Shaping a minibinder for a Paenibacillus phosphopantetheine-binding protein

The surface this binder covers is a largely hydrophobic helix and the acidic loop beside it, on a phosphopantetheine-binding protein from Paenibacillus. The binder is a 92-residue miniprotein that meets this surface with its second and fourth helices.

Target sequence, possibly one domain of the protein: MNRDQCKQQLLEVMRTKLNLHHIERLEEKMHLQEELRIDSVTLIQLLVYIELEMGYEVPDEDIEPSTFKTVEGLIDFIATLERNDLHQVSVQSNTEDKQ

Starting binder: SPEEEVRRALERIRAMKGAGQMADELEYIVNLFAENGAEDLLRQMAAALEDFLAEDIDTDSERAVDRASLRLIIKLRKVYPKFVLEMRRRAQ

Folding the sequences together gives this model.
């Protein structure tokens, strides 16, 4: 998967689903907690929407602690974990909602 | 009560080296569930917290604590969306 596409999808989720309106753009060097202010609760919510909105399946297996430190680590996690493009069909378009 | 069980578990987690900030942050979810009468979800949260507390975590290892904390966050991602869906259902 293209890293810029993943970054754009993450930005969309953060702004529209998590209401993190202070985030205007994502750069891979950015720290999730210290710069983007993503705490434990927001991380839980982010993982939910990675599954529901982006169509990836987050496994229950062990994850390296550094994975969610930076945007780079998060993108790596999504790309390594999710190679299944069928997830994109799982977005329920039962409404006429454009986003 | 399920709320008291969760809060007691969070107090124990807060006392652990390296997990206190997460425990403070997770209290938001306890308050949210309690305010909305989500007793079954509080029980599920309590179970996840007790699973975390039952792990044989080397608390002298920051990495071990961080790894266990991520496991808890991963588990809670299965509990939290049930609340979101319930609130959406109530609001329709």

All structures and outcomes here are computed rather than measured, so real binding may differ. Each variant is made from the best design so far, called the current lead, and compared with it. Residues belong to the binder unless identified as the target's.

Is predicted binding better after A38V, or not?

Prediction: Better, yes, and this variant becomes the current lead. Position 38 lies in a loop, where neither alanine nor valine keeps a contact with the target. The interface does not explain the gain, though a branched side chain might steady the loop.

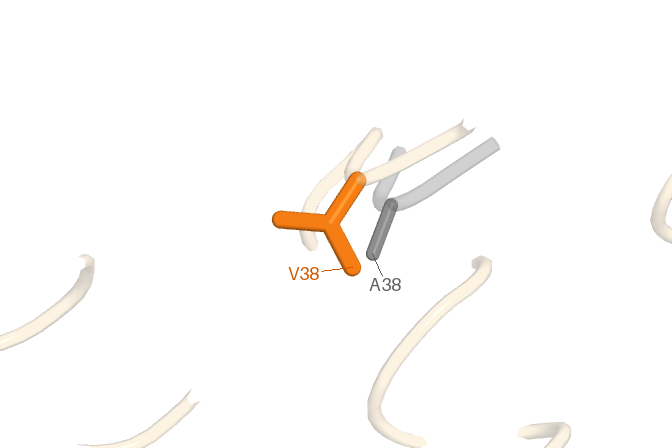
A38V, with no target residue near enough to draw; close-ups show the old side chain in gray, the new one in orange and target residues in blue. Each close-up shows one of several predicted models, with close polar atoms joined by dashes; some don't hold up in repeat predictions, and the text doesn't count them.

Is the interaction with the target likely to be reinforced by V30T?

Prediction: No, it is likely undermined, so V30 stays. Neither residue at this position in helix 2 engages the target. Threonine resembles valine in shape but has a hydroxyl in place of a methyl group, which may suit the binder's own packing less well.

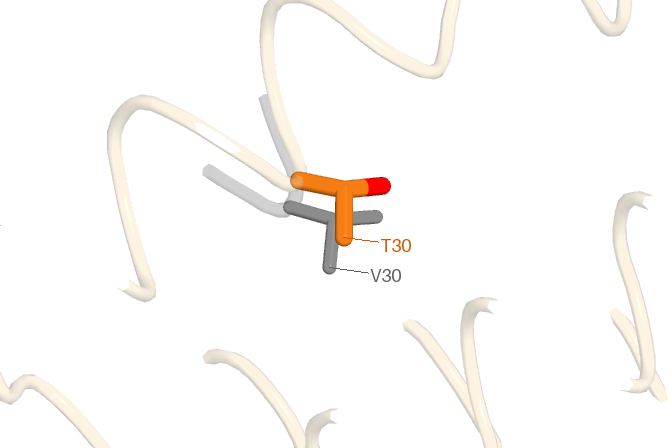
V30T, with no target residue close enough to show.

Suppose you need a binder predicted to be at least as good as the current lead. Does the D66A variant clear that bar?

Prediction: No, it falls far short and is dropped. D66, in helix 4, rests against the target's P65. With alanine, the binder adopts a different pose, and position 66 meets the target's I44 instead. Aspartate may therefore help set how the helix lies on the target.

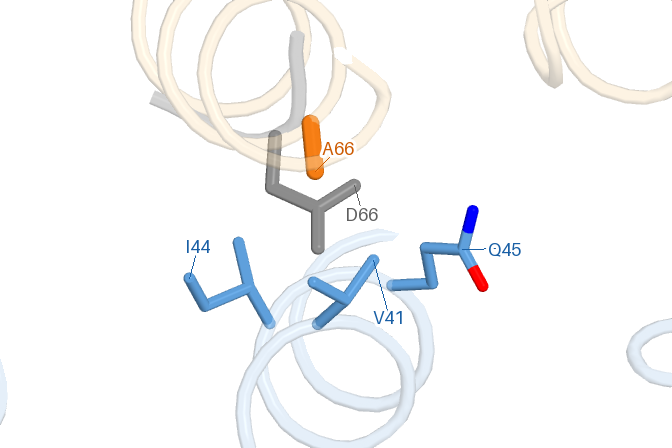
D66A near target V41, I44 and Q45, with the old binder laid onto the new pose.

Does L26I damage modelled binding to the target?

Prediction: It does; binding suffers greatly, and L26 is kept. This leucine in helix 2 only grazes the target's S40, V41 and I44, and isoleucine grazes V41 alone. Such faint contacts hardly explain so large a loss. Isoleucine branches closer to the backbone and may disturb the packing of the helix.

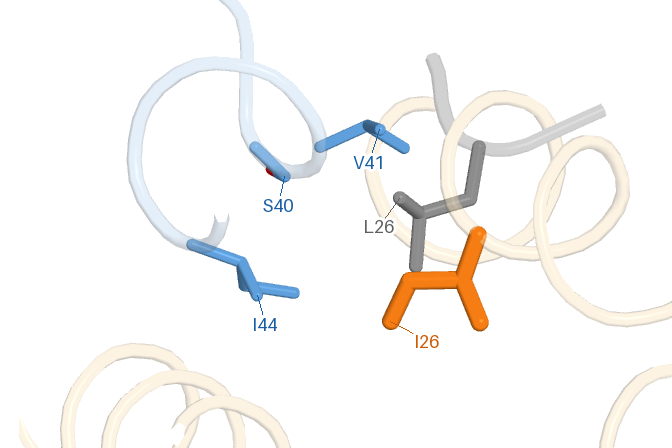
L26I beside target S40, V41 and I44.

Is binding expected to be better after R77H and V84S together, or not?

Prediction: Not. It is far worse, and both changes to helix 4 are discarded. R77 lies against the target's L47 and V58, forms a salt bridge with its E51 and hydrogen bonds to the backbone of its V58. V84 has no lasting target contact in the current lead. The variant cannot be placed on the target with confidence. Shorter, mostly uncharged histidine probably cannot do all that arginine does, although V84S may share the blame.

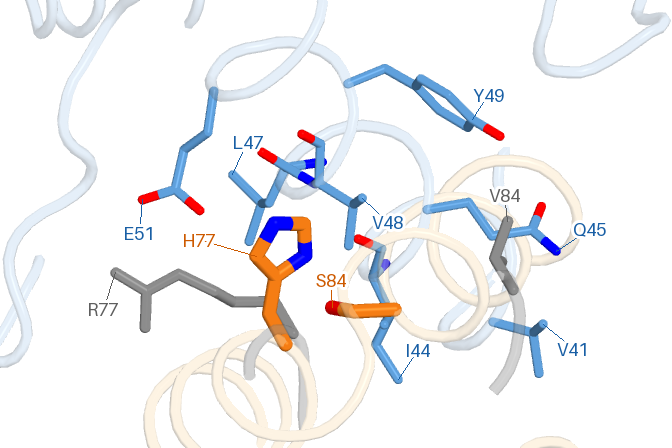
R77H and V84S laid onto the earlier design's pose, with target residues including L47, V48, Y49 and E51.

Is Y28L likely to reinforce the interaction?

Prediction: No, it likely weakens it, and the current lead stands. The ring of Y28, in helix 2, leans on the target's V41, whereas leucine holds no consistent contact. Losing that packing may account for the decline in this particular design.

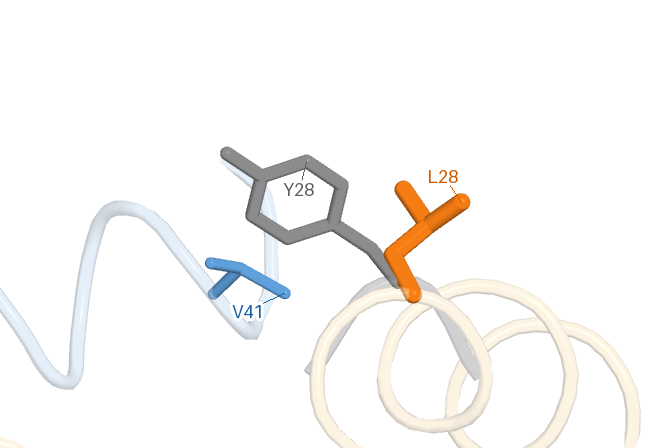
Y28L beside target V41.

Does a variant with R71H and L76F at least match the current lead?

Prediction: No, it falls far short, and neither change is kept. In helix 4, R71 forms a salt bridge with the target's D62, while histidine merely brushes its E61. Both leucine and phenylalanine at 76 meet the target's I44, and I74 gains contact with target D60. The lost charge pair is a plausible cause, but the bulkier ring could contribute too.

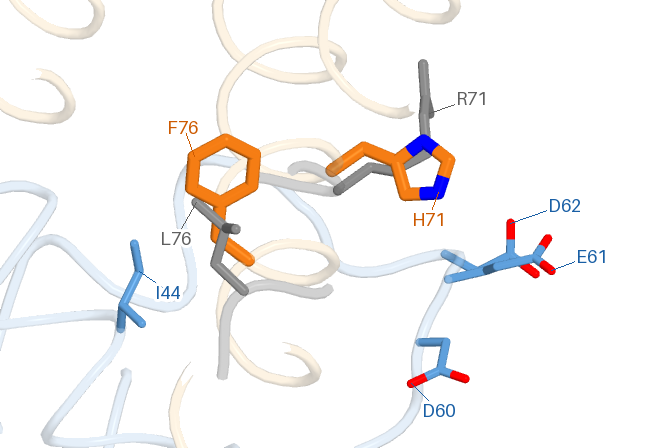
R71H and L76F with target I44, D60, E61 and D62.

Is V38L expected to harm binding?

Prediction: It is; binding suffers badly, so valine stays. Leucine in this loop makes no regular target contact either, leaving the result unexplained by the interface. Since valine outperforms both smaller alanine and larger leucine, the site may need a particular shape more than extra hydrophobic bulk.

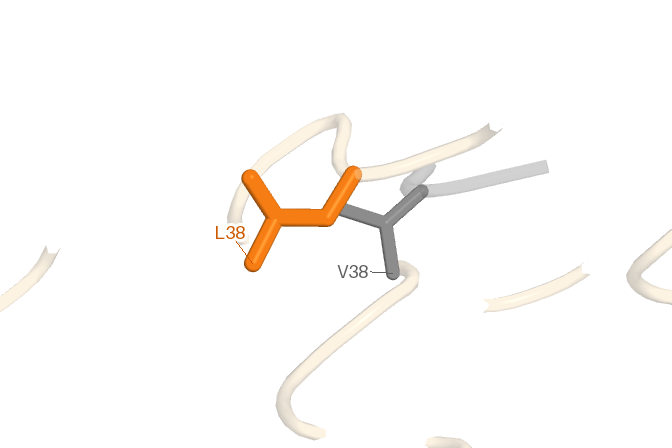
V38L, with no target residue within drawing range.

Does predicted binding improve after E25K, or not?

Prediction: It does not. It is far worse, and E25 remains. This glutamate in helix 2 touches the target's D39 and S40, hydrogen bonding to both the side chain and backbone of that serine. Lysine might seem a better neighbor for negative D39, but its side chain cannot accept hydrogen bonds, and no reliable pose emerges. Those bonds probably outweigh the repulsion.

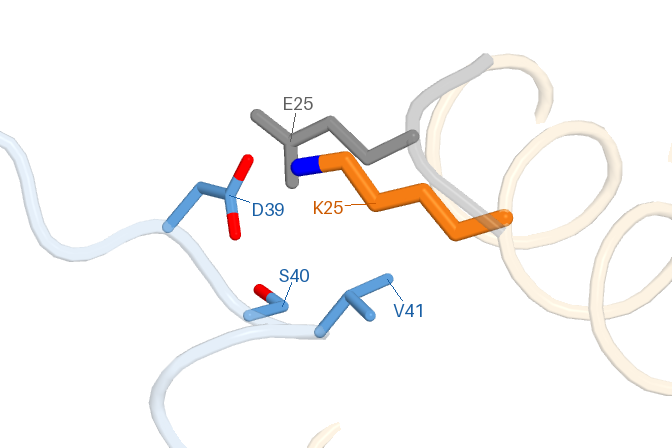
E25K with target D39, S40 and V41.

Is the interaction likely to be strengthened by E25H?

Prediction: No, it is likely undermined severely, and the change is set aside. Again the binder's placement is too uncertain to read new contacts. Histidine can accept a hydrogen bond, but its ring presumably cannot reproduce the way a carboxylate engages the target's S40.

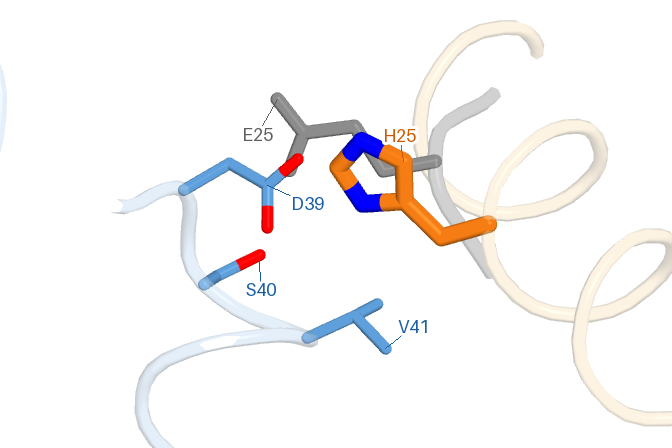
E25H with target D39, S40 and V41.

With the current lead as the bar, does the L70F variant clear it?

Prediction: No, it misses by a wide margin and is dropped. L70, in helix 4, nestles against the target's I63 and F68. Phenylalanine is also hydrophobic, yet it yields no dependable complex. Its broad, rigid ring may not fit this patch.

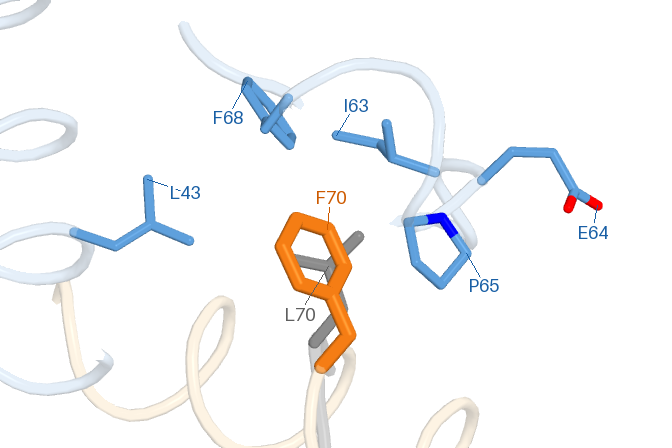
L70F among target L43, I63, E64, P65 and F68.

Do M22E and R88E together damage computed binding?

Prediction: They do; binding suffers heavily, and neither is retained. M22 in helix 2 only skims the target's S40, and R88 in helix 4 has no persistent contact. The variant has no trustworthy pose, so contacts say little. Added negative charge may be repelled by this acidic target, or losing methionine may unsettle the binder's fold.

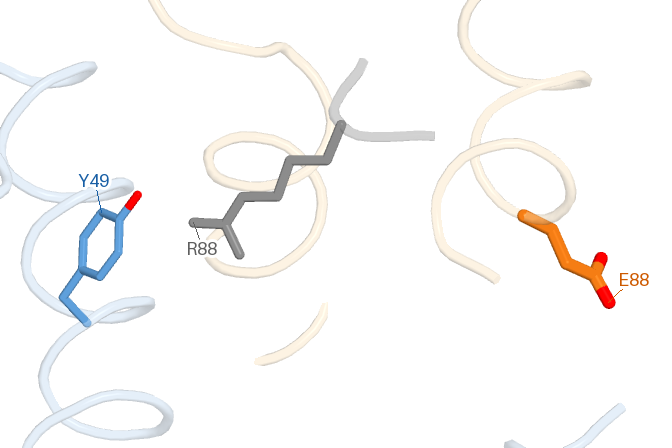
R88E near target Y49, with the variant laid onto the earlier design's pose.

Is predicted binding better after I29F and L70M, or not?

Prediction: Better, yes, and both changes enter the current lead. In helix 2, F29 keeps isoleucine's contact with the target's V41 and also reaches its I44. In helix 4, M70 keeps the target's I63 and F68 and adds its P65. Elsewhere, I74 picks up target D60, while I73 leaves target S40. The larger ring and the flexible methionine may each cover hydrophobic surface more fully, but neither can be credited alone.

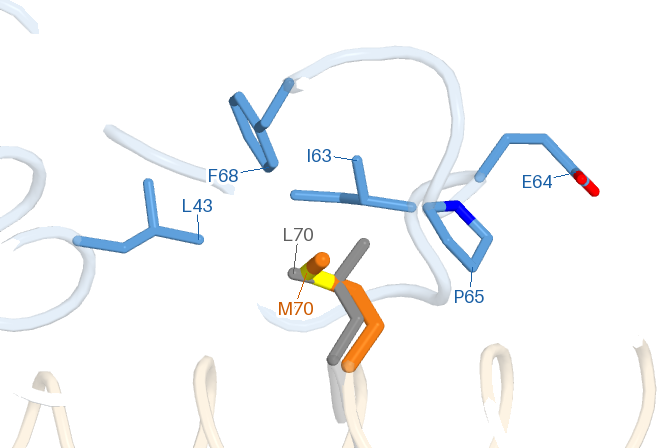
L70M among target L43, I63, E64, P65 and F68.

Is the interaction with the target likely to be reinforced by P81R?

Prediction: Yes, it is likely reinforced, and the variant becomes the current lead. Proline at this point in helix 4 touches the target's V48. Arginine keeps that contact, extends to target L52 and forms a salt bridge with target E51. V84 now settles against the target's Y49 and L52 as well. Arginine's hydrocarbon stem and positive tip seem suited to this mixed surface, and removing proline may also make the helix more regular.

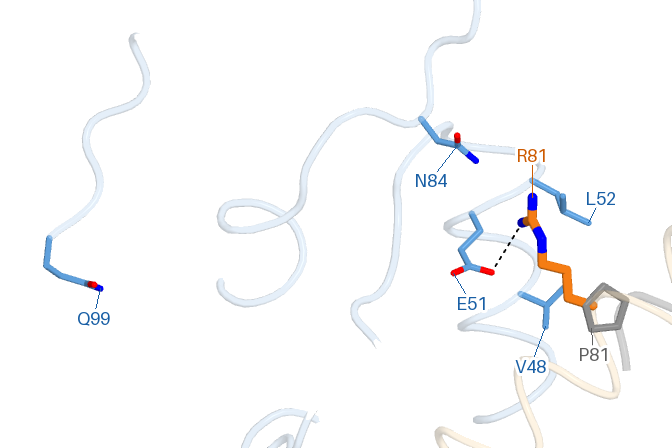
P81R with target residues including V48, E51 and L52.

Is the L76M variant expected to be at least as good as the current lead?

Prediction: Yes, it roughly matches it, so the lead keeps L76. Both side chains reach from helix 4 to the target's I44. Either of these similarly sized hydrophobic residues appears sufficient for that contact.

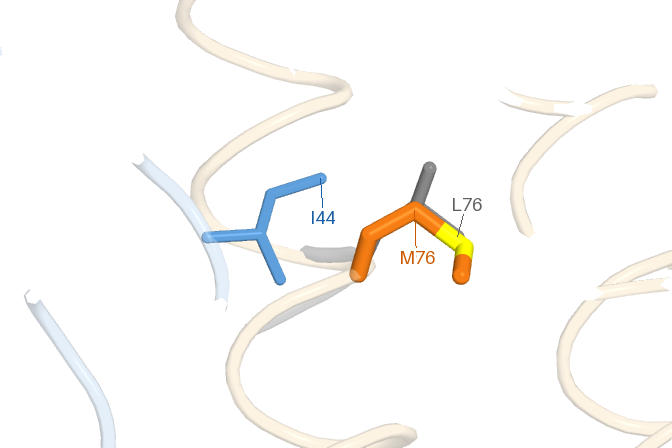
L76M beside target I44.

Does V84L hurt modelled binding?

Prediction: It doesn't; binding is about the same, and V84 stays. Valine in helix 4 meets the target's Y49 and L52, while leucine meets only Y49. Y80 also loses contact with target I44, but R88 is no longer close to the target's similarly positive K17. These losses and the eased repulsion may offset one another.

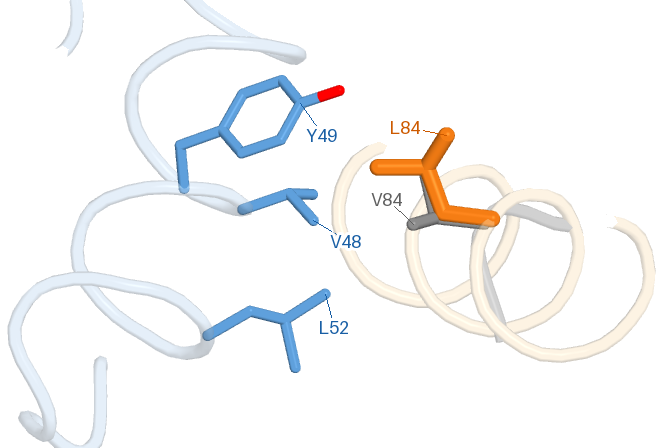
V84L with target V48, Y49 and L52.

Is computed binding better after Y28S, or not?

Prediction: Not better; it is essentially unchanged, and Y28 is retained. Tyrosine rests on the target's V41, which small serine scarcely reaches. Leucine here was worse, so the ring's contact cannot be the whole story. The lead has since changed, and F29 may now cover enough of this patch, or serine may simply suit the position better than leucine.

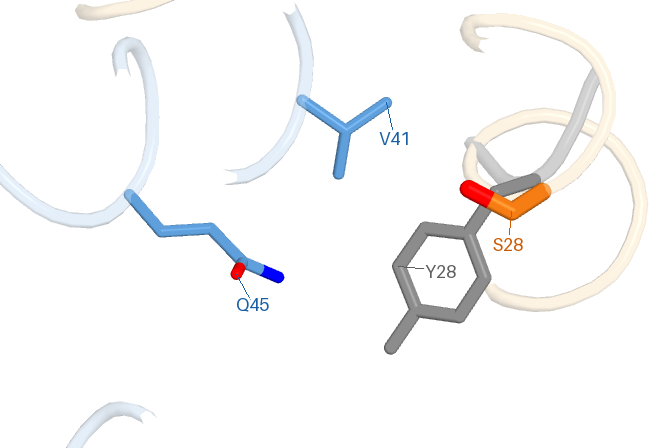
Y28S with target V41 and Q45.

Are M70E and Y80S together likely to reinforce the interaction?

Prediction: No, they likely undermine it greatly, and both are rejected. Glutamate at 70 retains the target's P65 but loses its I63 and F68, and brings negative charge near its E64. Farther along helix 4, Y80 covers the target's I44, Q45 and V48 and hydrogen bonds to that glutamine, whereas serine only brushes the latter two. The binder shifts, so that E25 and I73 meet target V41, Y28 leaves it, and E25 loses its hydrogen bonds to target S40. Either change could drive the loss.

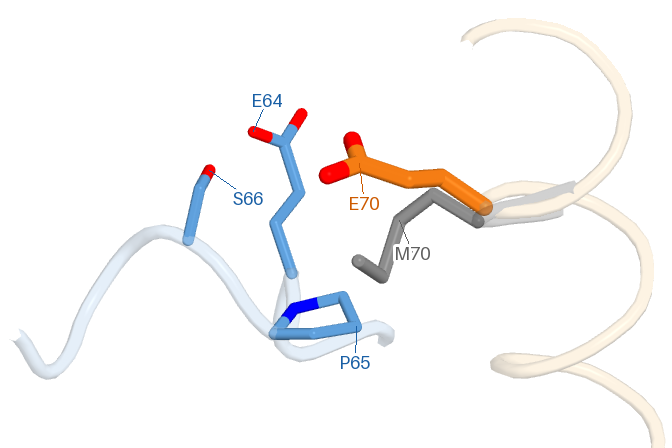
M70E near target E64, P65 and S66, with the old binder laid onto the new pose.

The best design overall carries I29F, A38V, L70M and P81R. It is predicted to be far better than the starting binder, and its interface is modelled with confidence.

Final binder: SPEEEVRRALERIRAMKGAGQMADELEYFVNLFAENGVEDLLRQMAAALEDFLAEDIDTDSERAVDRASMRLIIKLRKVYRKFVLEMRRRAQ

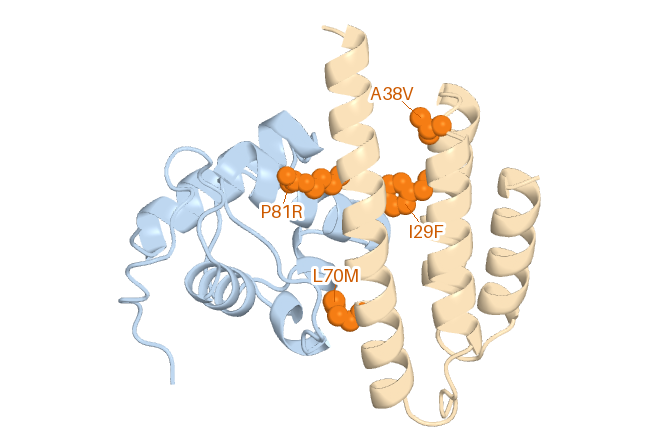
The whole final complex, with the target in pale blue, the binder in pale orange and side chains that differ from the start as orange spheres.

For this target, the predictions favor a closely fitted hydrophobic center bordered by positive charge. Aromatic F29 and Y80, with aliphatic I73 and L76, cover the target helix from V41 to V48, and V84 and L85 extend that cover to its L52. Position 70 suits a nonaromatic hydrophobic residue such as methionine against the target's I63 and F68. Around this center, R63 and R67 pair with target E64, R71 with target D62, K78 with target D60, and R77 and R81 with target E51.

The predictions also favor keeping two acidic residues, E25 at the target's S40 and D66 at its P65, along with L26, V30 and V38, which make little or no target contact. There is some freedom at 76 and 84, and serine is tolerated at 28 in the final design. They argue against lysine or histidine at 25 and phenylalanine at 70. Less directly, since the evidence comes from paired changes, they discourage adding negative charge or shortening R71, R77 or Y80.